Scientist: The target is DNA primase from Actinomycetes, possibly a single domain of it: MADPRCEHCDGPMPLLARRHARFCSTRCRVAAHRAKPTIPAALRERERWVRRSAAKVPLTASGMVASSTDSATWCDYDTARRSTAGAGMGFVLDGDGIACIDLDGCLDEYGAPAEWVVPILAACPVTWVEVSPSGRGLHIWGTADLLGGRRKPYRGHKVEVYGSGRYIAVTGTTFRNAPTRLSDLSAVLAEVL

The starting design is a 63-residue minibinder: MIRVDRDEILPSEADEQHLENNPEAFRDYVIYSYRGMAKELGVDVDIRQDPDNPDVYYVTFKR

Here is the predicted structure of the unmutated complex.
Amino acid sequence: MADPRCEHCDGPMPLLARRHARFCSTRCRVAAHRAKPTIPAALRERERWVRRSAAKVPLTASGMVASSTDSATWCDYDTARRSTAGAGMGFVLDGDGIACIDLDGCLDEYGAPAEWVVPILAACPVTWVEVSPSGRGLHIWGTADLLGGRRKPYRGHKVEVYGSGRYIAVTGTTFRNAPTRLSDLSAVLAEVL
Amino acid sequence: MIRVDRDEILPSEADEQHLENNPEAFRDYVIYSYRGMAKELGVDVDIRQDPDNPDVYYVTFKR
């Protein structure tokens, strides 16, 4: 009934396209591959998104000041992603088991981990890790049974662990080849707490 | 003209994290609060920091 269409541009398929072709051209196939989401579905499925200013004030999708504890100010992922308010997106932690370890200043200017963070990364499960907005920190995302935030120096460096009552800036810039899934953080939490 | 003084603002518990000892966050808070308000009212807004006190801003709505 419906004519086959390119999955990227929604244009007509070439007359000589293979029976199972999904794209009208190599250009469209490459563009669709590059458009794949890098943020885990577990985060994208929650309606706990905010925008953020450059100085990390949380914002609604329309650019008003938001609150990390007032769900009326949050929105779904697509709304936050399409919004141009502020400088980026954030995700609110509400105690449902999604947790984030914030490793401040752990990457050098070339993106290589500093020596002090190596034991933390060695204890880290196969889970999503992203680069922070500054380009110098890491967010380790996963699951943990946490109720609030904890801040404890680790070998004289700032390490923060959050499970509720805060939003975390989300860049979507996956660190190296970390997968787009959330895994249990018990082992890495034992190292940093 | 509205005078906004950090020491006279009573942020909700929800807003405390972005105002704590962070003058850049306070600046963003003022800017986004009053620009948002101006947008809802359909007017323009001018926001200026006090030249002698970084914790004070002056906000003027313009028709």
């Amino acid at each position: 009934m419906a004519d086959p269409r390119c999955e990227h541009c929604d244009g007509p398929m070439p007359l000589l396209a293979r029976r199972h072709a999904r794209f009208c051209s190599t250009r469209c196939r490459v563009a669709a591959h590059r458009a794949k989401p890098t943020i885990p579905a577990a985060l994208r499925e929650r309606e706990r998104w905010v925008r953020r200013s450059a100085a990390k004030v949380p914002l609604t999708a329309s650019g008003m000041v938001a609150s990390s504890t007032d769900s009326a100010t949050w929105c779904d992922y697509d709304t936050a992603r399409r919004s141009t308010a502020g400088a980026g997106m954030g995700f609110v932690l509400d105690g449902d088991g999604i947790a984030c370890i914030d490793l401040d200043g752990c990457l050098d200017e070339y993106g290589a981990p500093a020596e002090w963070v190596v034991p933390i990364l060695a204890a880290c499960p196969v889970t999503w890790v992203e680069v922070s907005p500054s380009g110098r920190g890491l967010h380790i995302w996963g699951t943990a049974d946490l109720l609030g935030g904890r801040r404890k120096p680790y070998r004289g460096h700032k390490v923060e662990v959050y499970g509720s009552g805060r939003y975390i800036a989300v860049t979507g810039t996956t660190f190296r080849n970390a997968p787009t899934r959330l895994s249990d953080l018990s082992a890495v939490l034992a190292e940093v707490l | 003209m509205i005078r906004v003084d950090r020491d006279e603002i009573l942020p909700s518990e929800a807003d405390e994290q972005h105002l704590e000892n962070n003058p850049e966050a306070f600046r963003d808070y003022v800017i986004y609060s009053y620009r948002g308000m101006a947008k809802e009212l359909g007017v323009d807004v001018d926001i200026r920091q006090d030249p002698d006190n970084p914790d004070v801003y002056y906000v003027t709505f313009k028709r």

Where do they meet?

Colleague: On a patch of target strands and loops. From the binder's second helix, Asp28 hydrogen-bonds to target Ser53 and the Ala55 backbone, Tyr29 rests on target Val65, and Tyr32 covers target Ser53, Leu59 and Gly86. Binder His18 meets target Val57 and Pro58, while binder Gln17 hydrogen-bonds to target Arg166. All structures and binding outcomes here are computed predictions, not measurements.

Scientist: What does the first step, H18R, do?

Colleague: It is predicted to impair binding severely. The loop histidine lies against target Val57 and Pro58, and with arginine no reliable pose emerges. A long, charged side chain may suit that nonpolar patch poorly.

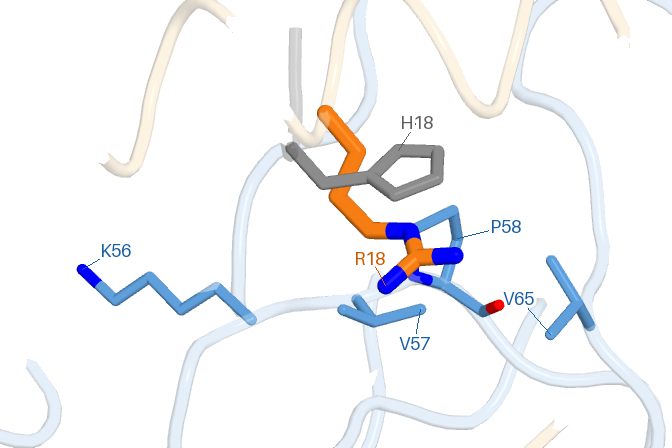
H18R overlaid on the earlier pose, with the old side chain gray, the new one orange, and target Lys56, Val57, Pro58 and Val65 blue. These views use one predicted model apiece and draw its polar contacts as dashes; only those that persist from model to model count as bonds in the text.

Scientist: And Y29L, in the second helix?

Colleague: That variant is predicted to bind far worse. Tyrosine contacts target Val65, whereas the leucine version cannot be placed with confidence. Being hydrophobic is apparently not enough here.

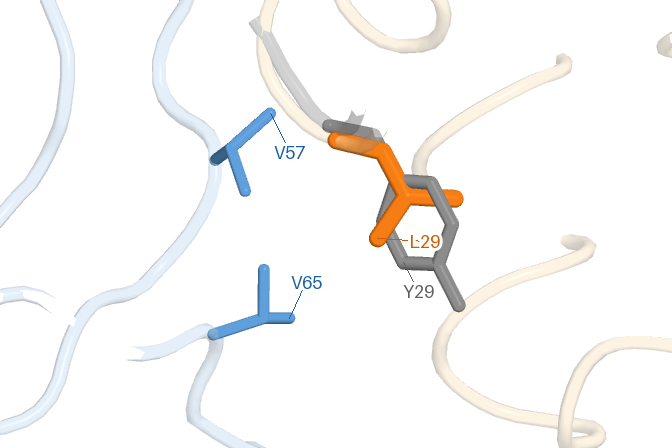
Y29L overlaid on the earlier pose, beside target Val57 and Val65.

Scientist: What about E24D, in the same helix?

Colleague: It is predicted to impair binding greatly. Glu24 only grazes target Ala55, yet shortening it leaves the pose uncertain. So faint a contact doesn't explain the loss.

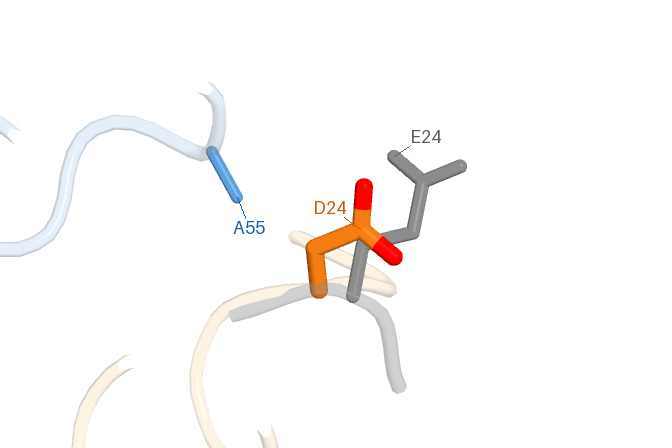
E24D overlaid on the earlier pose, near target Ala55.

Scientist: How does E13F, in the first helix, fare?

Colleague: It is predicted to improve binding, and this variant becomes the working design, the base for further substitutions. Neither side chain touches the target steadily, though binder Gln17 gains a hydrogen bond to the target's Tyr167 backbone. The benefit may be indirect.

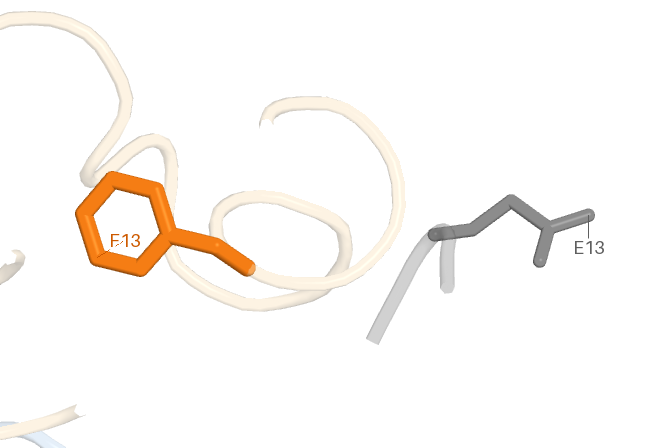
E13F with the old binder overlaid on the new pose and no target residue close enough to draw.

Scientist: What happens with D28L?

Colleague: The design is predicted to bind much worse. Aspartate hydrogen-bonds to target Ser53 and the Ala55 backbone while touching Val57. Leucine's side chain cannot form those bonds, which may be why no convincing pose appears.

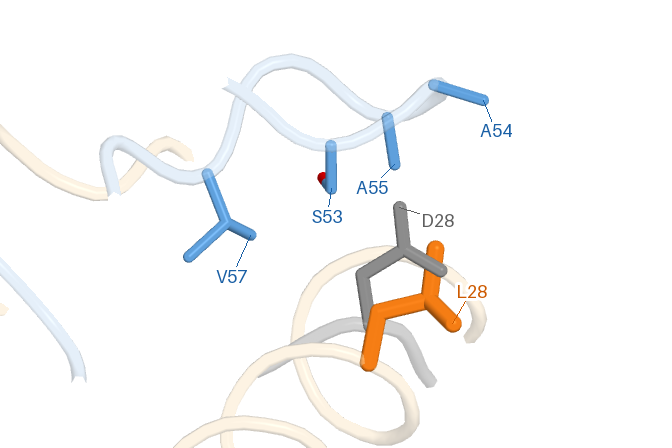
D28L with target Ser53, Ala54, Ala55 and Val57.

Scientist: Back at position 24, what about E24W?

Colleague: It is predicted to impair binding. Tryptophan, like glutamate, merely brushes target Ala55, while binder Gln17 loses its packing on target Arg166 and Tyr167 and its bond to the latter's backbone. The extra bulk brings no new contact.

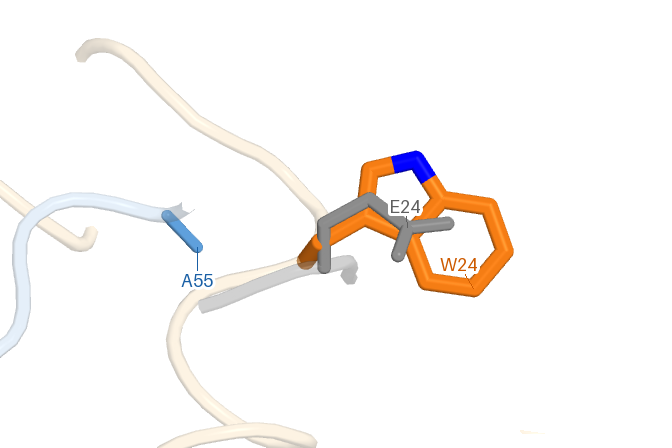
E24W beside target Ala55.

Scientist: And E16D, in the first helix?

Colleague: Predicted binding is about the same, so Glu16 stays. Glutamate hydrogen-bonds to target Ser67 and the Ser68 backbone, and through its own backbone to target Arg166. Aspartate keeps only the Ser68 backbone bond but adds one to that serine's side chain, perhaps an even trade.

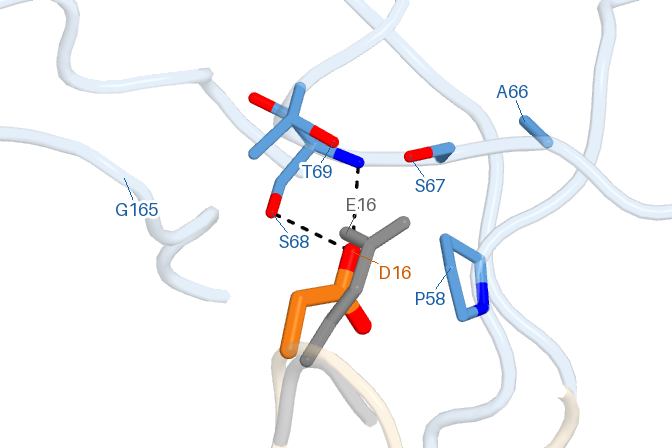
E16D with target residues including Ala66, Ser67, Ser68 and Thr69.

Scientist: What does K39R do in the second helix?

Colleague: It is predicted to leave binding essentially unchanged, and is not kept. Lysine skims target Ser62, and arginine hydrogen-bonds to that residue's backbone. However, binder Gln17 loses its contacts with target Tyr167, possibly cancelling the gain.

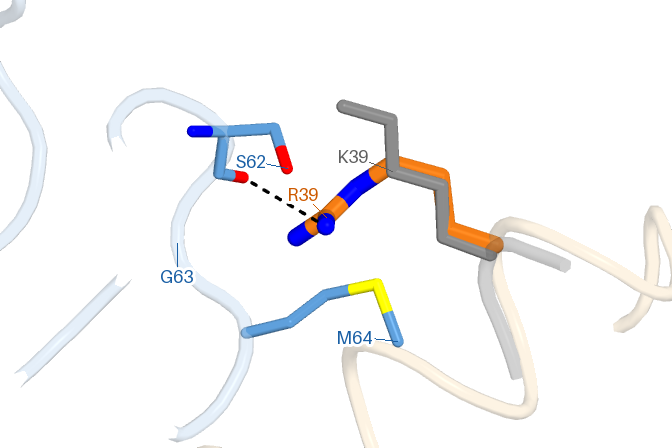
K39R near target Ser62, Gly63 and Met64.

Scientist: How about Y32T?

Colleague: That step is predicted to impair binding sharply. Tyrosine lies across target Ser53 and Leu59, and with threonine the binder has no dependable placement. The short, branched side chain probably cannot span that surface.

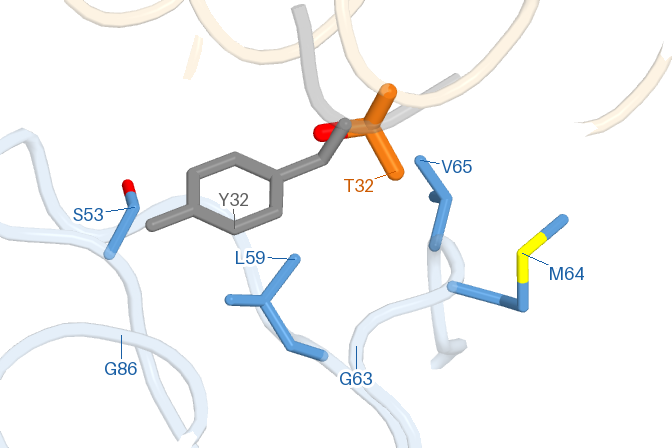
Y32T with target residues including Ser53, Leu59 and Gly86.

Scientist: And Y32N at the same position?

Colleague: It too is predicted to bind far worse. Asparagine still touches target Leu59 but loses Ser53, suggesting that partial coverage cannot replace the broad ring.

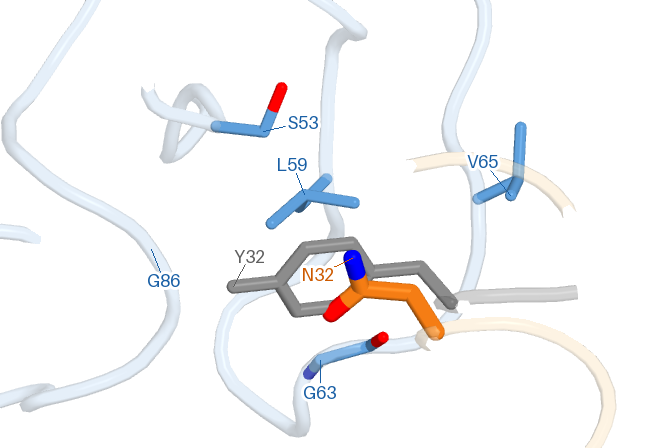
Y32N with target Ser53, Leu59, Gly63, Val65 and Gly86.

Scientist: What comes of Y29A?

Colleague: It is predicted to impair binding heavily. In the working design Tyr29 meets target Val57 and Val65, but alanine reaches only Val57. The pose shifts: binder His18 gains a hydrogen bond to the target's Ala55 backbone, and binder Gln17 loses contacts with target Arg166 and Tyr167. Taken with the leucine result, this suggests the ring helps seat the helix.

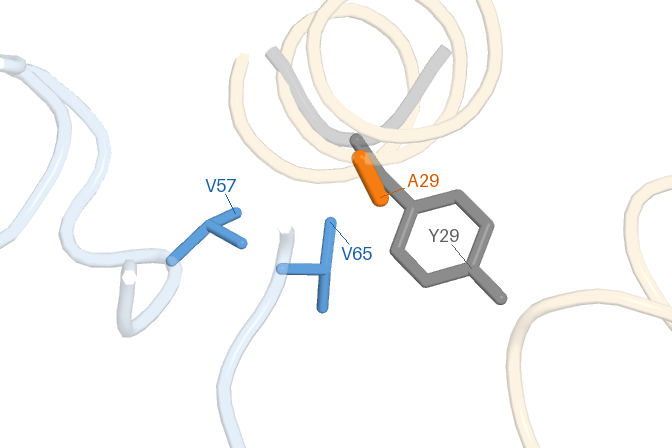
Y29A beside target Val57 and Val65.

Scientist: What about D28M?

Colleague: The variant is predicted to bind far worse, with no trustworthy pose. Methionine is more flexible than leucine, but it likewise lacks the carboxylate that bonds to target Ser53 and the Ala55 backbone. That polar pairing seems to be what matters.

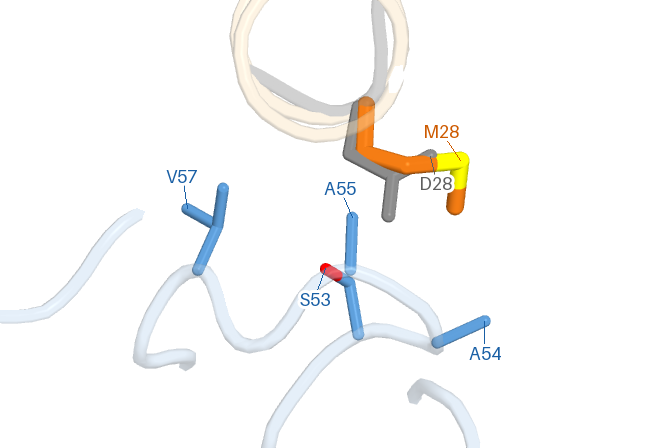
D28M overlaid on the earlier pose, with target Ser53, Ala54, Ala55 and Val57.

Scientist: And L19F, in the loop between the helices?

Colleague: It is predicted to bind worse. Leucine rests on target Val57, while phenylalanine finds no stable partner, perhaps because its rigid ring fits poorly. Binder Tyr32 picks up target Gly86, but binder Gln17 lets go of target Tyr167.

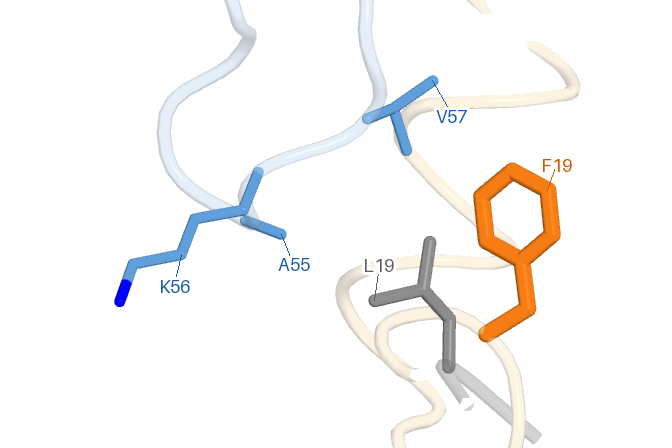
L19F near target Ala55, Lys56 and Val57.

Scientist: What does P23E do, early in the second helix?

Colleague: It is predicted to improve binding greatly, and joins E13F in the working design. Neither residue has a lasting target contact. Binder Gln17, however, trades its packing on target Arg166 and its Tyr167 contacts for packing on target Pro58 and Ser67 and a hydrogen bond to Ser67. Replacing the rigid proline may let the neighbouring loop settle differently.

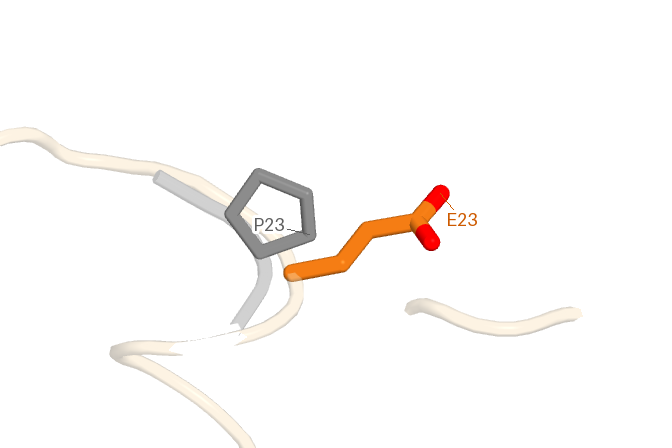
P23E, with no target residue close enough to draw.

Scientist: On that background, how does Y32R fare?

Colleague: It is predicted to bind much worse. Tyrosine's packing on target Ser53 and Leu59 gives way to an unresolved pose. Arginine has length, but like threonine and asparagine it lacks the aromatic ring this spot appears to prefer.

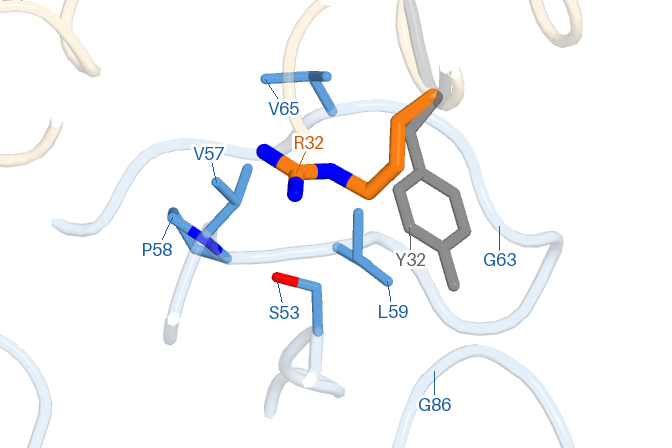
Y32R overlaid on the earlier pose, with target residues including Ser53, Leu59 and Gly63.

Scientist: And Q17V, in the first helix?

Colleague: That substitution is predicted to impair binding severely. Glutamine lies against target Pro58 and Ser67 and hydrogen-bonds to Ser67 and Ser68, including the latter's backbone. Valine retains only the Ser67 packing. Binder Phe13 also loses the contacts it now has with target Val57 and Pro58, and binder Leu19 loses target Lys56. Glutamine's reach and amide probably steady this whole region.

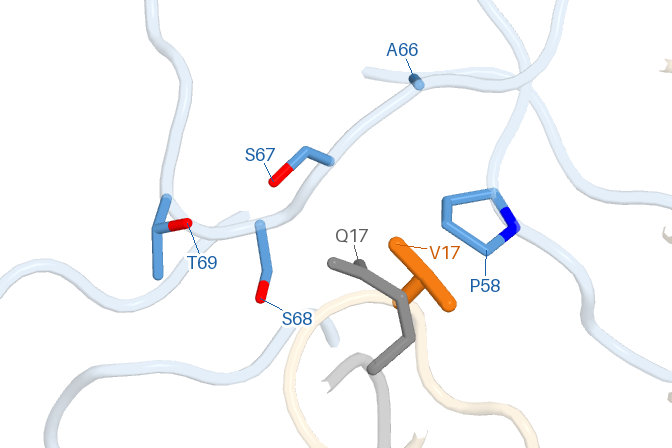
Q17V with target Pro58, Ala66, Ser67, Ser68 and Thr69.

Scientist: What about L10F, in the same helix?

Colleague: It is predicted to improve binding and enters the working design. Neither leucine nor phenylalanine consistently touches the target, so the contacts leave the gain unexplained.

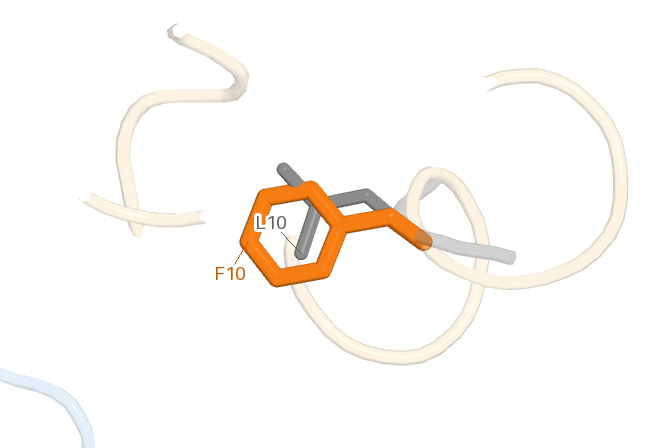
L10F, with no target residue near enough to show.

Scientist: And D5N, in the first strand?

Colleague: Binding is predicted to stay about level. Neither side chain engages the target steadily, and the working design keeps Asp5.

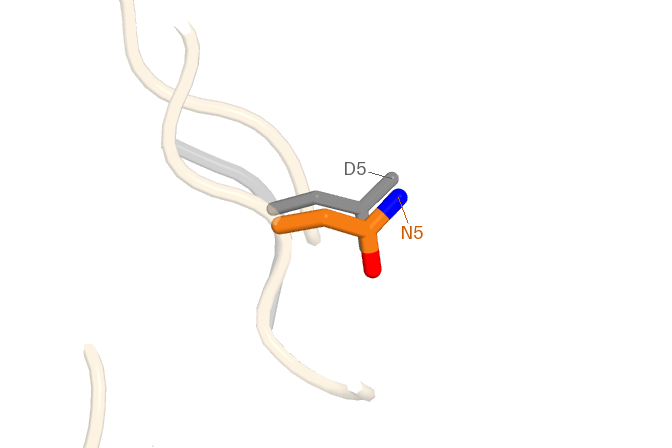
D5N, with no target residue within drawing range.

Scientist: Which design comes out best overall?

Colleague: The one carrying L10F, E13F and P23E. It has a confidently modelled interface and is predicted to bind far better than the start: MIRVDRDEIFPSFADEQHLENNEEAFRDYVIYSYRGMAKELGVDVDIRQDPDNPDVYYVTFKR

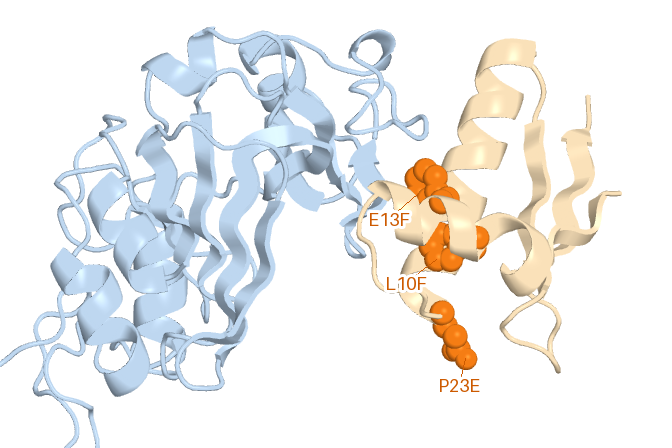
The final complex, with the target pale blue, the binder pale orange and the side chains that differ from the start as orange spheres.

Scientist: So what does this target want from a binder?

Colleague: The predictions favor hydrogen-bonding side chains at two binder positions: Asp28, facing target Ser53 and the Ala55 backbone, and Gln17, facing target Ser67 and Ser68. They also favor aromatic cover, with Tyr29 on target Val65 and Tyr32 across target Ser53, Leu59 and Gly63. In the final model, binder Phe13 adds packing on target Val57, Pro58 and Val65, binder Leu19 on target Lys56 and Val57, and binder Glu40 on target Met64. Binder His18 bonds to the target's Gly165 backbone and leans on Arg166.

They disfavor hydrophobic replacements at binder positions 17 and 28, loss of either tyrosine ring, arginine at 18, phenylalanine at 19, and aspartate or tryptophan at 24. The predicted gains come from keeping that core and changing positions with no steady target contact at the time, giving phenylalanine at 10 and 13 and glutamate at 23.